Changing an antibody Fv against a Paraburkholderia DUF2622 domain-containing protein

Target sequence: MSRFITRVELYGTPSRQDYDNLHAAMEVRGFARTIRGDNGTVYKLPTATYYGEGLLTPEQVRQQAANAAFSVWNSCAVFTCEAMDSSWSGLELA

Starting Fv sequence: VH: QVQLLESGAELARPGASVKLSCKASGYTFTIHAMQWVRQRPGQGLEWIGAIATSSGYTRYSQKFKGKATLTADTSSSTASMQLSSLASEDSAVYYCARTDFVLAYWGQGTSVTVSS VL: DIQMTQSPSSLSASLGGKVTITCKANQDISNFLAWYQHKPGKGPRLLIYYASTLLSGISSRFSGSGSGRDYSFSISNLEPEDAATYYCLQDYSAPWTFGGGTKLEIK

The two are predicted to dock like this:
Amino acid sequence: MSRFITRVELYGTPSRQDYDNLHAAMEVRGFARTIRGDNGTVYKLPTATYYGEGLLTPEQVRQQAANAAFSVWNSCAVFTCEAMDSSWSGLELA
Amino acid sequence: QVQLLESGAELARPGASVKLSCKASGYTFTIHAMQWVRQRPGQGLEWIGAIATSSGYTRYSQKFKGKATLTADTSSSTASMQLSSLASEDSAVYYCARTDFVLAYWGQGTSVTVSS
Amino acid sequence: DIQMTQSPSSLSASLGGKVTITCKANQDISNFLAWYQHKPGKGPRLLIYYASTLLSGISSRFSGSGSGRDYSFSISNLEPEDAATYYCLQDYSAPWTFGGGTKLEIK
């Protein structure tokens, strides 16, 4: 079981609704917009930044994310990395 | 130990509604979306839809829009599916499955029988 | 929607033998294809994902191959517990769609 951070950026002039549609498409595939700290507290990730756990390689996870993003918006960047560990500050509580 | 425990068999009359549950344990419920799949008697598997358990966002197969309603309760780690306006063609075994970018962990299935 | 054509629909084979099942998609699915074993009264069991990756803990008697639109699944050294129905699933794009299934009997 591997952990992944994925960031999606919609190019051009996407609206808030376009990002909401992106979030829905990503989240139902297992790309969550929240992350859990060691003490169980759940935080919101930055805009269009997603956390997921699963069986795929980083390339395969990126492809899944790209498929979700292109279902909503046809001009976007998708970045995925496998996270060995994570650290954050300044995140809002979910 | 990841477990998905589905609710017990349902017997319903046409036109009624039922609510099926899938209780998750052994992992952080809000990290993994939940998928729902059915198998009608003598037929193969059909995808119904998915729910993002942290946000409540849902996606449905077109066939099941208006038929199925997916919800998730993070306090009890339970995903649920309500089936409305039941008809004989809704008789099936219904499965929940956890998303690991693939459908890796499945419940044991809930049988729904709709009889007049 | 992506259609998955699975062949054959049923199959009978002897202990110790080998069987091969195929799935064909109506479009390129870029290896986003999984294989499941399904026995009555139980949930489907994931065997192979991403066309050819064996799930940890699953016997190497199971294998998958293929690319593009054409995918194959094989079981070697058949054992009695291999009697089941097998399904492919494309997880390339929603709606996720299954092949029609292959019922395997061991005689």
């Amino acid at each position: 079981m591997s952990r992944f951070i994925t960031r999606v950026e919609l190019y051009g002039t996407p609206s808030r609704q376009d990002y909401d549609n992106l979030h829905a498409a990503m989240e139902v595939r297992g790309f969550a917009r929240t992350i859990r700290g060691d003490n169980g507290t759940v935080y919101k990730l930055p805009t269009a930044t997603y956390y997921g756990e699963g069986l795929l390689t980083p390339e395969q996870v990126r492809q899944q994310a790209a498929n979700a993003a292109f279902s909503v918006w046809n001009s976007c960047a998708v970045f995925t990395c496998e996270a060995m560990d994570s650290s954050w500050s300044g995140l809002e509580l979910a | 130990q990841v477990q998905l425990l589905e609710s017990g068999a349902e017997l319903a009359r046409p036109g009624a509604s039922v609510k099926l549950s899938c209780k998750a344990s052994g992992y952080t419920f809000t990290i993994h979306a939940m998928q729902w799949v059915r198998q009608r008697p003598g037929q193969g598997l059909e995808w119904i839809g998915a729910i993002a358990t942290s946000s409540g966002y849902t996606r449905y197969s077109q066939k099941f829009k208006g038929k199925a309603t997916l919800t998730a309760d993070t306090s009890s780690s339970t995903a649920s599916m309500q089936l409305s306006s039941l008809a004989s063609e809704d008789s099936a075994v219904y499965y929940c499955a956890r998303t690991d970018f693939v459908l890796a962990y499945w419940g044991q299935g809930t049988s729904v029988t709709v009889s007049s | 929607d992506i259609q998955m054509t699975q062949s054959p629909s049923s199959l009978s084979a002897s202990l110790g033998g080998k069987v091969t099942i195929t799935c064909k998609a109506n479009q390129d699915i870029s290896n986003f294809l999984a294989w499941y074993q399904h026995k009555p009264g139980k949930g489907p069991r994931l065997l192979i994902y991403y066309a050819s990756t064996l799930l940890s803990g699953i016997s190497s008697r199971f294998s998958g191959s293929g690319s593009g639109r054409d995918y194959s699944f094989s079981i070697s050294n058949l054992e009695p517990e291999d009697a089941a129905t097998y399904y492919c699933l494309q997880d390339y794009s929603a709606p996720w769609t299954f092949g029609g299934g292959t019922k395997l009997e061991i005689k």

The site spanned two target helices, one bearing Glu27, Val28 and Arg29 and the other Gln60 to Asn67, along with nearby strands and a loop bearing Leu55 and Leu56. Heavy- and light-chain residues carry the prefixes H: and L:, and unprefixed residues belong to the target. Numbering runs sequentially along each chain and follows no antibody scheme.

Every structure and binding verdict here was computed, and none was measured. Each mutant was built on and compared with the working design, the best one up to that point.

1. H:p.Ser54Tyr enlarged a CDR-H2 serine that grazed Glu27 and Thr34. The predicted hold on the target was neither tighter nor looser, and the starting Fv remained the working design. The ring reached Thr34, Lys44 and Ala94, but this extra surface apparently contributed little.

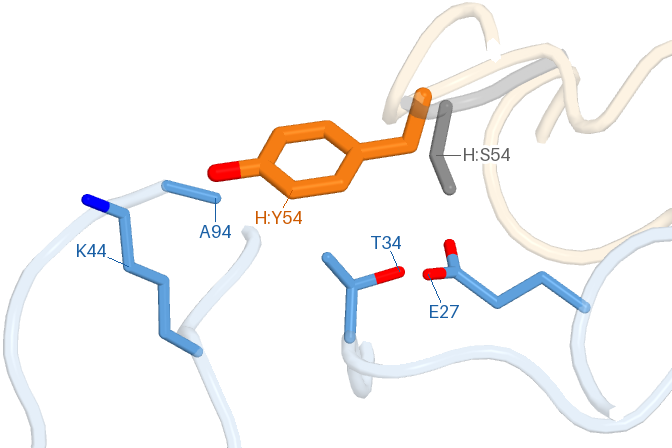
H:p.Ser54Tyr beside Glu27, Thr34, Lys44 and Ala94, with the old side chain gray, the new one orange and target residues blue. These views use one predicted model apiece and draw its polar contacts as dashes; the text goes by what most predictions agree on, which may be fewer bonds.

2. H:p.Thr30Arg and H:p.Arg98Pro replaced residues that brushed Ala32 and Met1, respectively, while L:p.Tyr49His altered a framework ring that lay against Leu55 and Leu56. The modelled mutant bound far less favorably and was dropped. H:Arg30 reached Val42, and L:His49 kept a hydrogen bond to the Leu55 backbone but lost its packing there. H:Asp100 lost its backbone-to-backbone hydrogen bond with Leu55. Proline may have distorted the base of CDR-H3, though no change was tested alone.

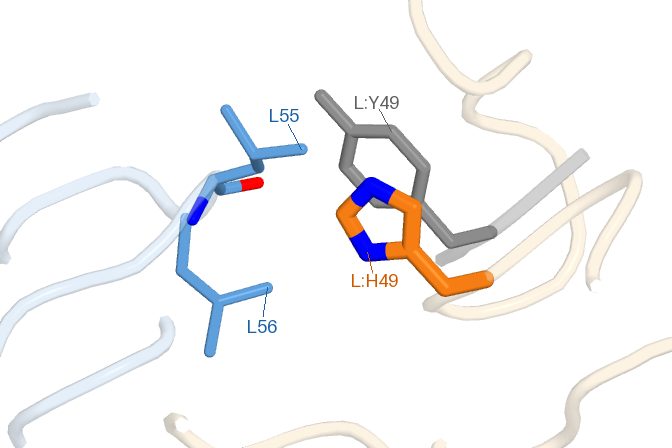
L:p.Tyr49His beside Leu55 and Leu56.

3. H:p.Ser54Tyr returned with two CDR-H3 changes: H:p.Thr99Leu, where threonine had skimmed Val28, Arg29, Gly30 and Glu53, and H:p.Ala104Val, where alanine had skimmed Leu55. The target was predicted to find this mutant a tighter partner, and it became the working design. H:Leu99 settled against Arg29, H:Val104 against Leu55, and H:Tyr54 against Thr34 and Ala94. H:His32 gained a hydrogen bond to Glu53, while H:Gln35 lost one to Val28. Since the tyrosine alone had been neutral, fuller hydrophobic packing by CDR-H3 was the likelier explanation, although its two changes were never separated.

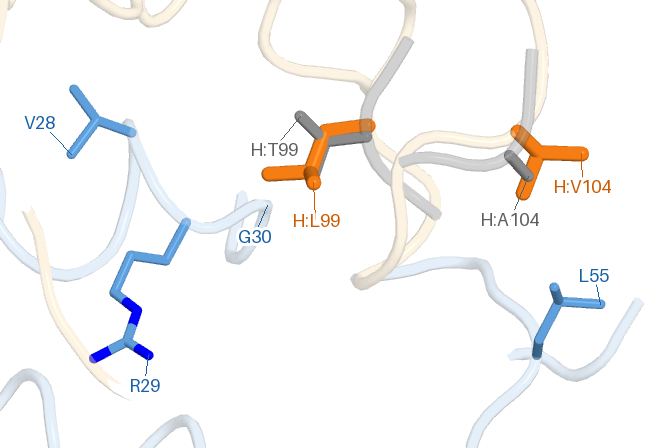
H:p.Thr99Leu and H:p.Ala104Val among Val28, Arg29, Gly30 and Leu55.

4. H:p.Ile31Trp replaced a CDR-H1 residue resting on Tyr51 and Glu53. The mutant performed worse in the predictions and was discarded. Tryptophan kept both partners, added Ile35 and Arg36, and hydrogen-bonded to the Thr34 backbone, while H:Phe101 lost touch with Gly30. The bulky ring may have shifted the fit elsewhere; more contacts did not guarantee a better design.

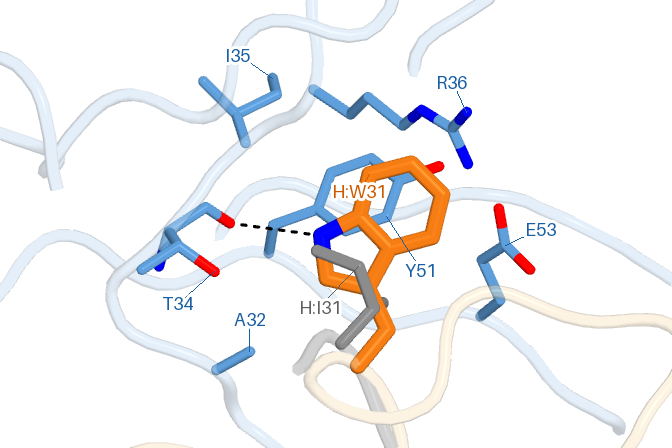
H:p.Ile31Trp near Thr34, Ile35, Arg36, Tyr51 and Glu53.

5. L:p.Ser30Asn and L:p.Ser93Asp replaced serines at the fringes of Gln63 and Arg29, respectively, and L:p.Asp91Thr altered a residue whose backbone hydrogen-bonded to Gln64. The computed hold was essentially unchanged, so none was kept. L:Asp93 formed a salt bridge with Arg29, L:Thr91 preserved the backbone bond, and L:Asn30 stayed peripheral.

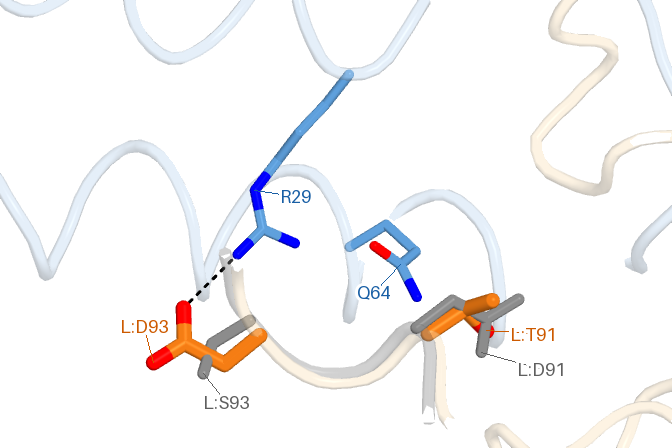
L:p.Asp91Thr and L:p.Ser93Asp with Arg29 and Gln64.

6. L:p.Asp91Thr was then tried alone at the CDR-L3 position bonded to Gln64. In the model it bound about as favorably as the working design, which stayed. The bond survived, probably because a main-chain interaction needs no particular side chain.

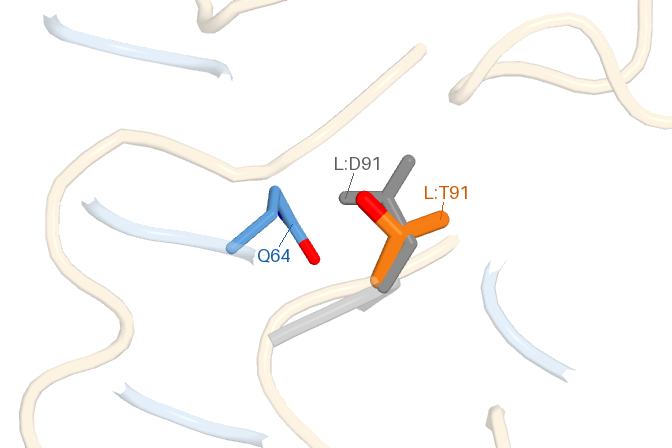
L:p.Asp91Thr beside Gln64.

7. H:p.Ile51Arg, H:p.Phe101Leu and L:p.Tyr92Trp came together. The isoleucine had grazed Val28, and the tyrosine's backbone had bonded to Arg29 and Asn67. H:Phe101 had filled a largely hydrophobic pocket lined by Phe4, Gly30, Phe31, Gly52 to Gly54, Leu56 and Val61. The target was predicted to find an unchanged partner, and the mutant was set aside. Leucine kept Gly30, Phe31, Leu56 and Val61 and gained a backbone bond to Arg29. L:Trp92 lay against Gln63 and Asn67, and H:Arg51 made no lasting contact. Leucine seemed a passable filler here, though its companions may have compensated.

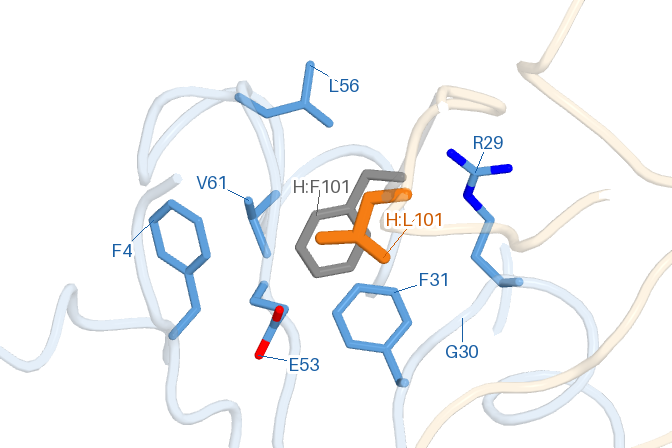
H:p.Phe101Leu among Phe4, Phe31, Leu56 and Val61.

8. H:p.Ile31Phe, H:p.Ala50Val and H:p.Tyr57Ala replaced, in turn, a residue touching Tyr51 and Glu53, one just short of packing against Val28, and one covering His23, Ala24 and Glu27. Predicted performance was on par with the working design, and nothing was adopted. H:Phe31 spread over Thr34, Ile35, Arg36 and Tyr51, H:Val50 met Val28, and H:Ala57 retained only Ala24. Gains and losses may have cancelled.

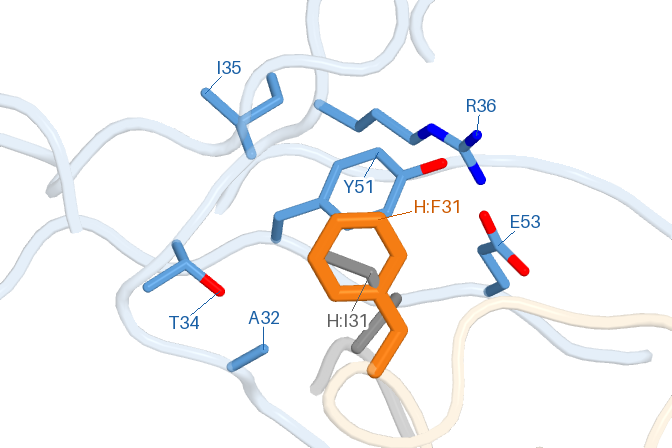
H:p.Ile31Phe near Thr34, Ile35, Arg36 and Tyr51.

9. H:p.Tyr57Arg replaced the ring over His23, Ala24 and Glu27, H:p.Phe101Val shrank the pocket residue, and L:p.Leu55Ile reshaped a contact with the target's own Leu55. The predicted hold was much looser, and the mutant was dropped. H:Arg57 made salt bridges with Asp20 and Glu27 but approached the like-charged Arg33. H:Val101 touched only Leu56 and Gln64, L:Ile55 drew back, and the H:Asp100 backbone bond disappeared. An underfilled pocket was a plausible cause, though not an isolated one.

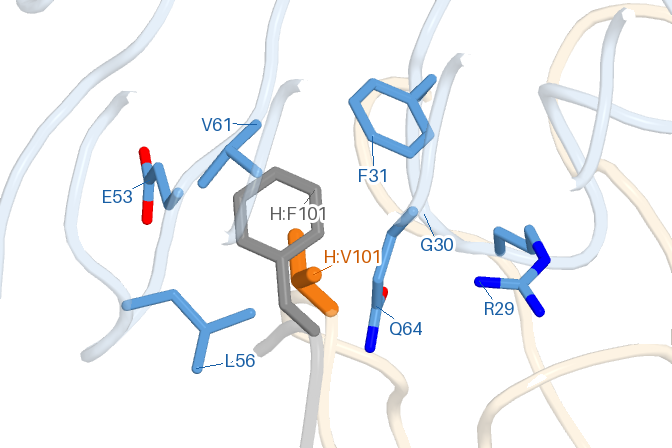
H:p.Phe101Val near Phe31, Leu56, Val61 and Gln64.

10. H:p.Thr28Glu replaced a hydrogen-bond partner of Arg36, while H:p.Leu99Tyr and H:p.Val102Leu enlarged residues lying against Arg29 and the Leu55–Leu56 pair, respectively. The modelled mutant bound about as favorably and was not kept. H:Glu28 touched Arg36 and Val42 without forming a salt bridge, and the larger CDR-H3 residues kept the same partners. The H:Asp100 backbone bond was lost, suggesting that it was not indispensable.

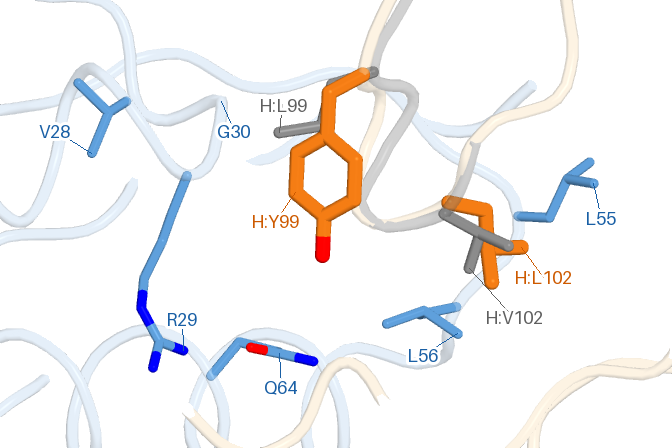
H:p.Leu99Tyr and H:p.Val102Leu with Arg29, Leu55 and Leu56.

11. L:p.Phe32Gly removed the CDR-L1 ring that lay across Gln60, Gln63 and Gln64. The target was predicted to find a looser partner, so phenylalanine stayed. Glycine made no persistent contact. Glutamines offer flat amides and methylene groups for a ring to cover, and losing that cover probably explained the decline.

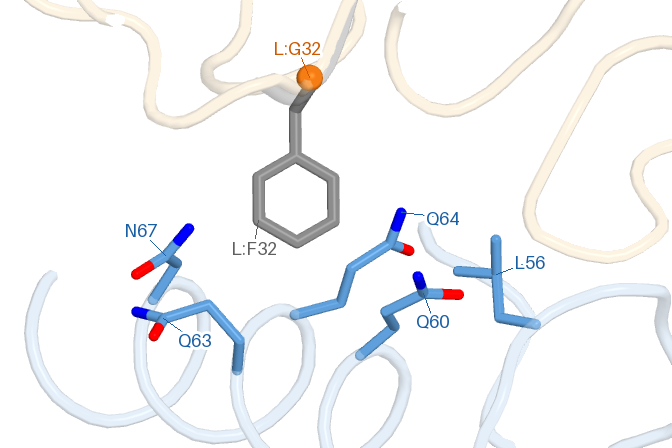
L:p.Phe32Gly facing Gln60, Gln63 and Gln64.

12. L:p.Ser30Asn alone altered the residue at the edge of Gln63. It performed on par in the predictions and was left out. Asparagine also only brushed Gln63, so the position seemed too peripheral for this swap to matter.

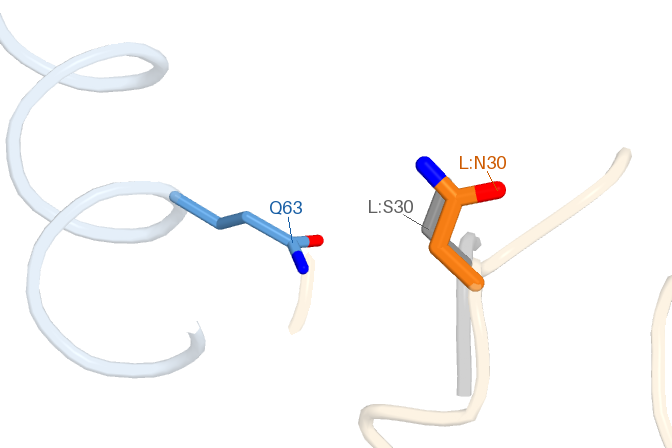
L:p.Ser30Asn beside Gln63.

13. L:p.Ser93Asp alone replaced the serine skimming Arg29. The computed hold was neither tighter nor looser, and serine was retained. The salt bridge formed again, and L:Trp96 regained contact with Arg29. The cost of stripping water from both charges may have offset their attraction.

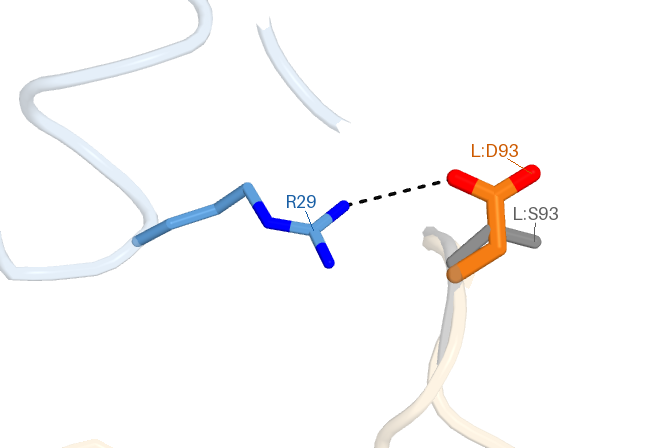
L:p.Ser93Asp beside Arg29.

14. H:p.Ala52Met lengthened a residue against Glu27, H:p.Phe101Arg put a charge at the pocket position, and L:p.Asp91Thr revisited the partner of Gln64. The modelled complex was far less favorable, and the mutant was discarded. H:Met52 added Ala32, and L:Thr91 lost its bond. H:Arg101 hydrogen-bonded to the backbones of Arg29 and Gly30 but lay among Phe31, Leu56 and Val61. With threonine neutral by itself, burying a charge was the leading suspect, although methionine could not be excluded.

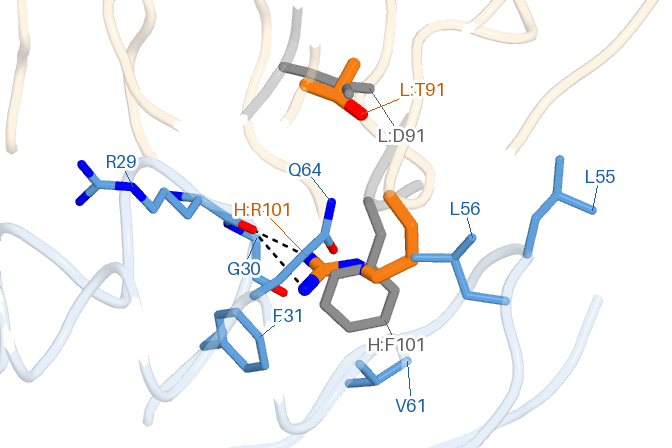
H:p.Phe101Arg and L:p.Asp91Thr near Arg29, Phe31, Leu56, Val61 and Gln64.

15. L:p.Pro95Leu replaced a CDR-L3 proline that had no stable contact with the target. The target was predicted to find a tighter partner, and this mutant became the working design. Leucine made no stable contact either, but its neighbors L:Ala94 and L:Trp96 now pressed against Arg29. The effect was presumably indirect, with the loop resettling once proline no longer constrained its backbone.

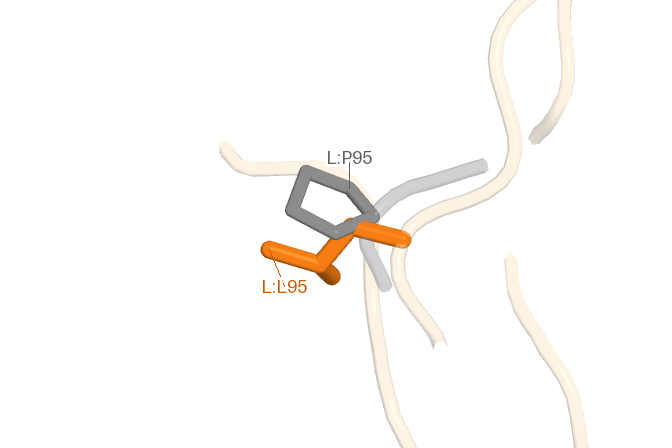
L:p.Pro95Leu, with no target residue near enough to draw.

16. H:p.Tyr54Ile removed the ring touching Thr34, Lys44 and Ala94. Predicted performance was on par, and tyrosine stayed. Isoleucine only grazed Glu27, Thr34 and Ala94, supporting the inference from mutant 1 that this patch contributed little.

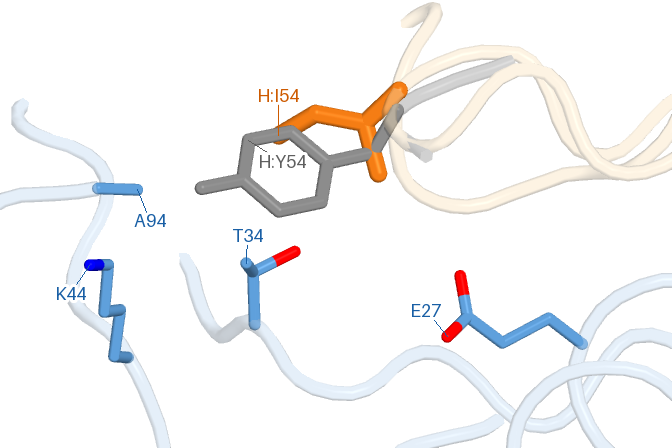
H:p.Tyr54Ile near Glu27, Thr34, Lys44 and Ala94.

17. H:p.Ser55Asp replaced a hydrogen-bond partner of Glu27, H:p.Arg59Phe a residue against Val28, and H:p.Tyr105Phe one brushing Met1. The predicted hold was looser, and the mutant was dropped. H:Phe59 covered Ala24, Ala25 and Val28, while H:Phe105 remained marginal. H:Asp55 formed a salt bridge with Arg33 but sat close to Glu27. Trading a hydrogen bond for charge repulsion may have hurt, as may the loss of contact between L:Phe32 and Gln60.

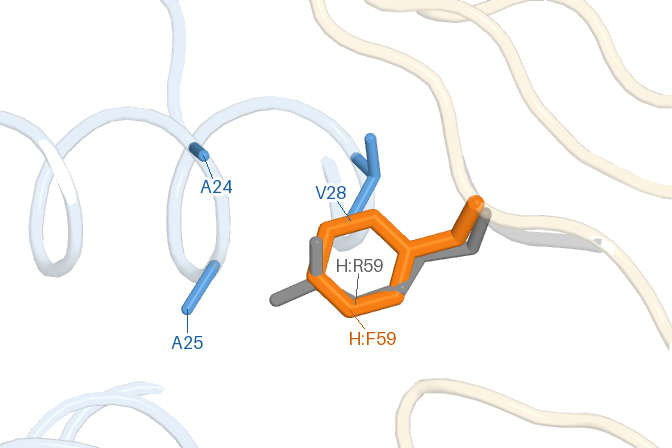
H:p.Arg59Phe over Ala24, Ala25 and Val28.

18. H:p.Tyr54Phe trimmed the ring against Thr34, Lys44 and Ala94, H:p.Phe101Leu again shrank the pocket residue, and L:p.Ala94Pro replaced a contact with Arg29. The modelled mutant bound less favorably and was not kept. H:Phe54 held the same partners, H:Leu101 lost Phe4 and Leu56 among others, and L:Pro94 left Arg29. The H:Asp100 backbone bond also broke. Because leucine had been tolerated in mutant 7, proline may have undone the CDR-L3 arrangement, alone or together with the poorer pocket fit.

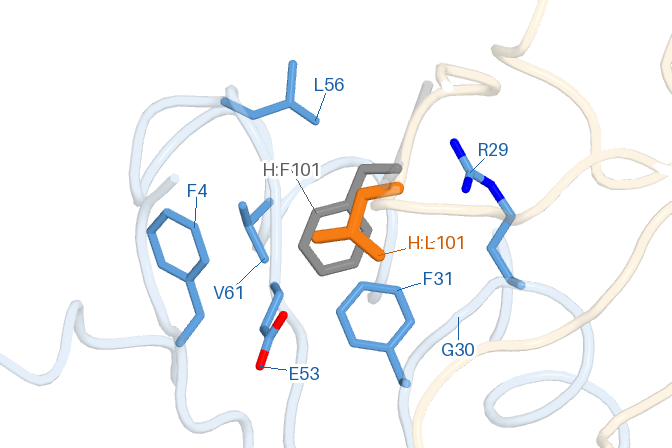
H:p.Phe101Leu among Phe4, Phe31, Glu53, Leu56 and Val61.

The best design overall was mutant 15, carrying H:p.Ser54Tyr, H:p.Thr99Leu, H:p.Ala104Val and L:p.Pro95Leu. It was predicted to bind better than the starting Fv, with a confidently modelled interface.

Final Fv sequence: VH: QVQLLESGAELARPGASVKLSCKASGYTFTIHAMQWVRQRPGQGLEWIGAIATYSGYTRYSQKFKGKATLTADTSSSTASMQLSSLASEDSAVYYCARLDFVLVYWGQGTSVTVSS VL: DIQMTQSPSSLSASLGGKVTITCKANQDISNFLAWYQHKPGKGPRLLIYYASTLLSGISSRFSGSGSGRDYSFSISNLEPEDAATYYCLQDYSALWTFGGGTKLEIK

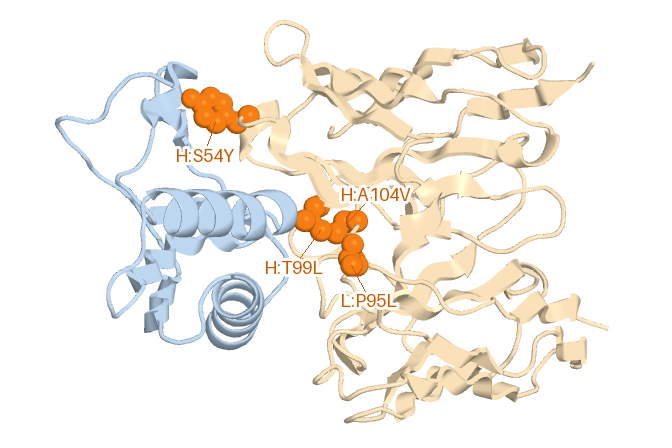
The final complex, with the target pale blue, the binder pale orange and side chains that differ from the start as orange spheres.

The predictions favored a large hydrophobic side chain at H:101 in the pocket of Phe4, Phe31, Leu56 and Val61, with phenylalanine the best-supported choice. Around it they favored nonpolar packing from H:Leu99 against Arg29, and from H:Val102, H:Val104 and L:Tyr49 against the Leu55 loop. They also favored a ring at L:32 across the glutamines, and leucine over proline at L:95, which brought L:Ala94 and L:Trp96 onto Arg29. The swaps tried at H:54, L:30, L:91 and L:93 made little difference by themselves.

The clearest things to avoid were tryptophan at H:31 and glycine at L:32. Valine or arginine at H:101, aspartate at H:55 beside Glu27, and proline at H:98 or L:94 also looked unfavorable, although each was seen only alongside other changes.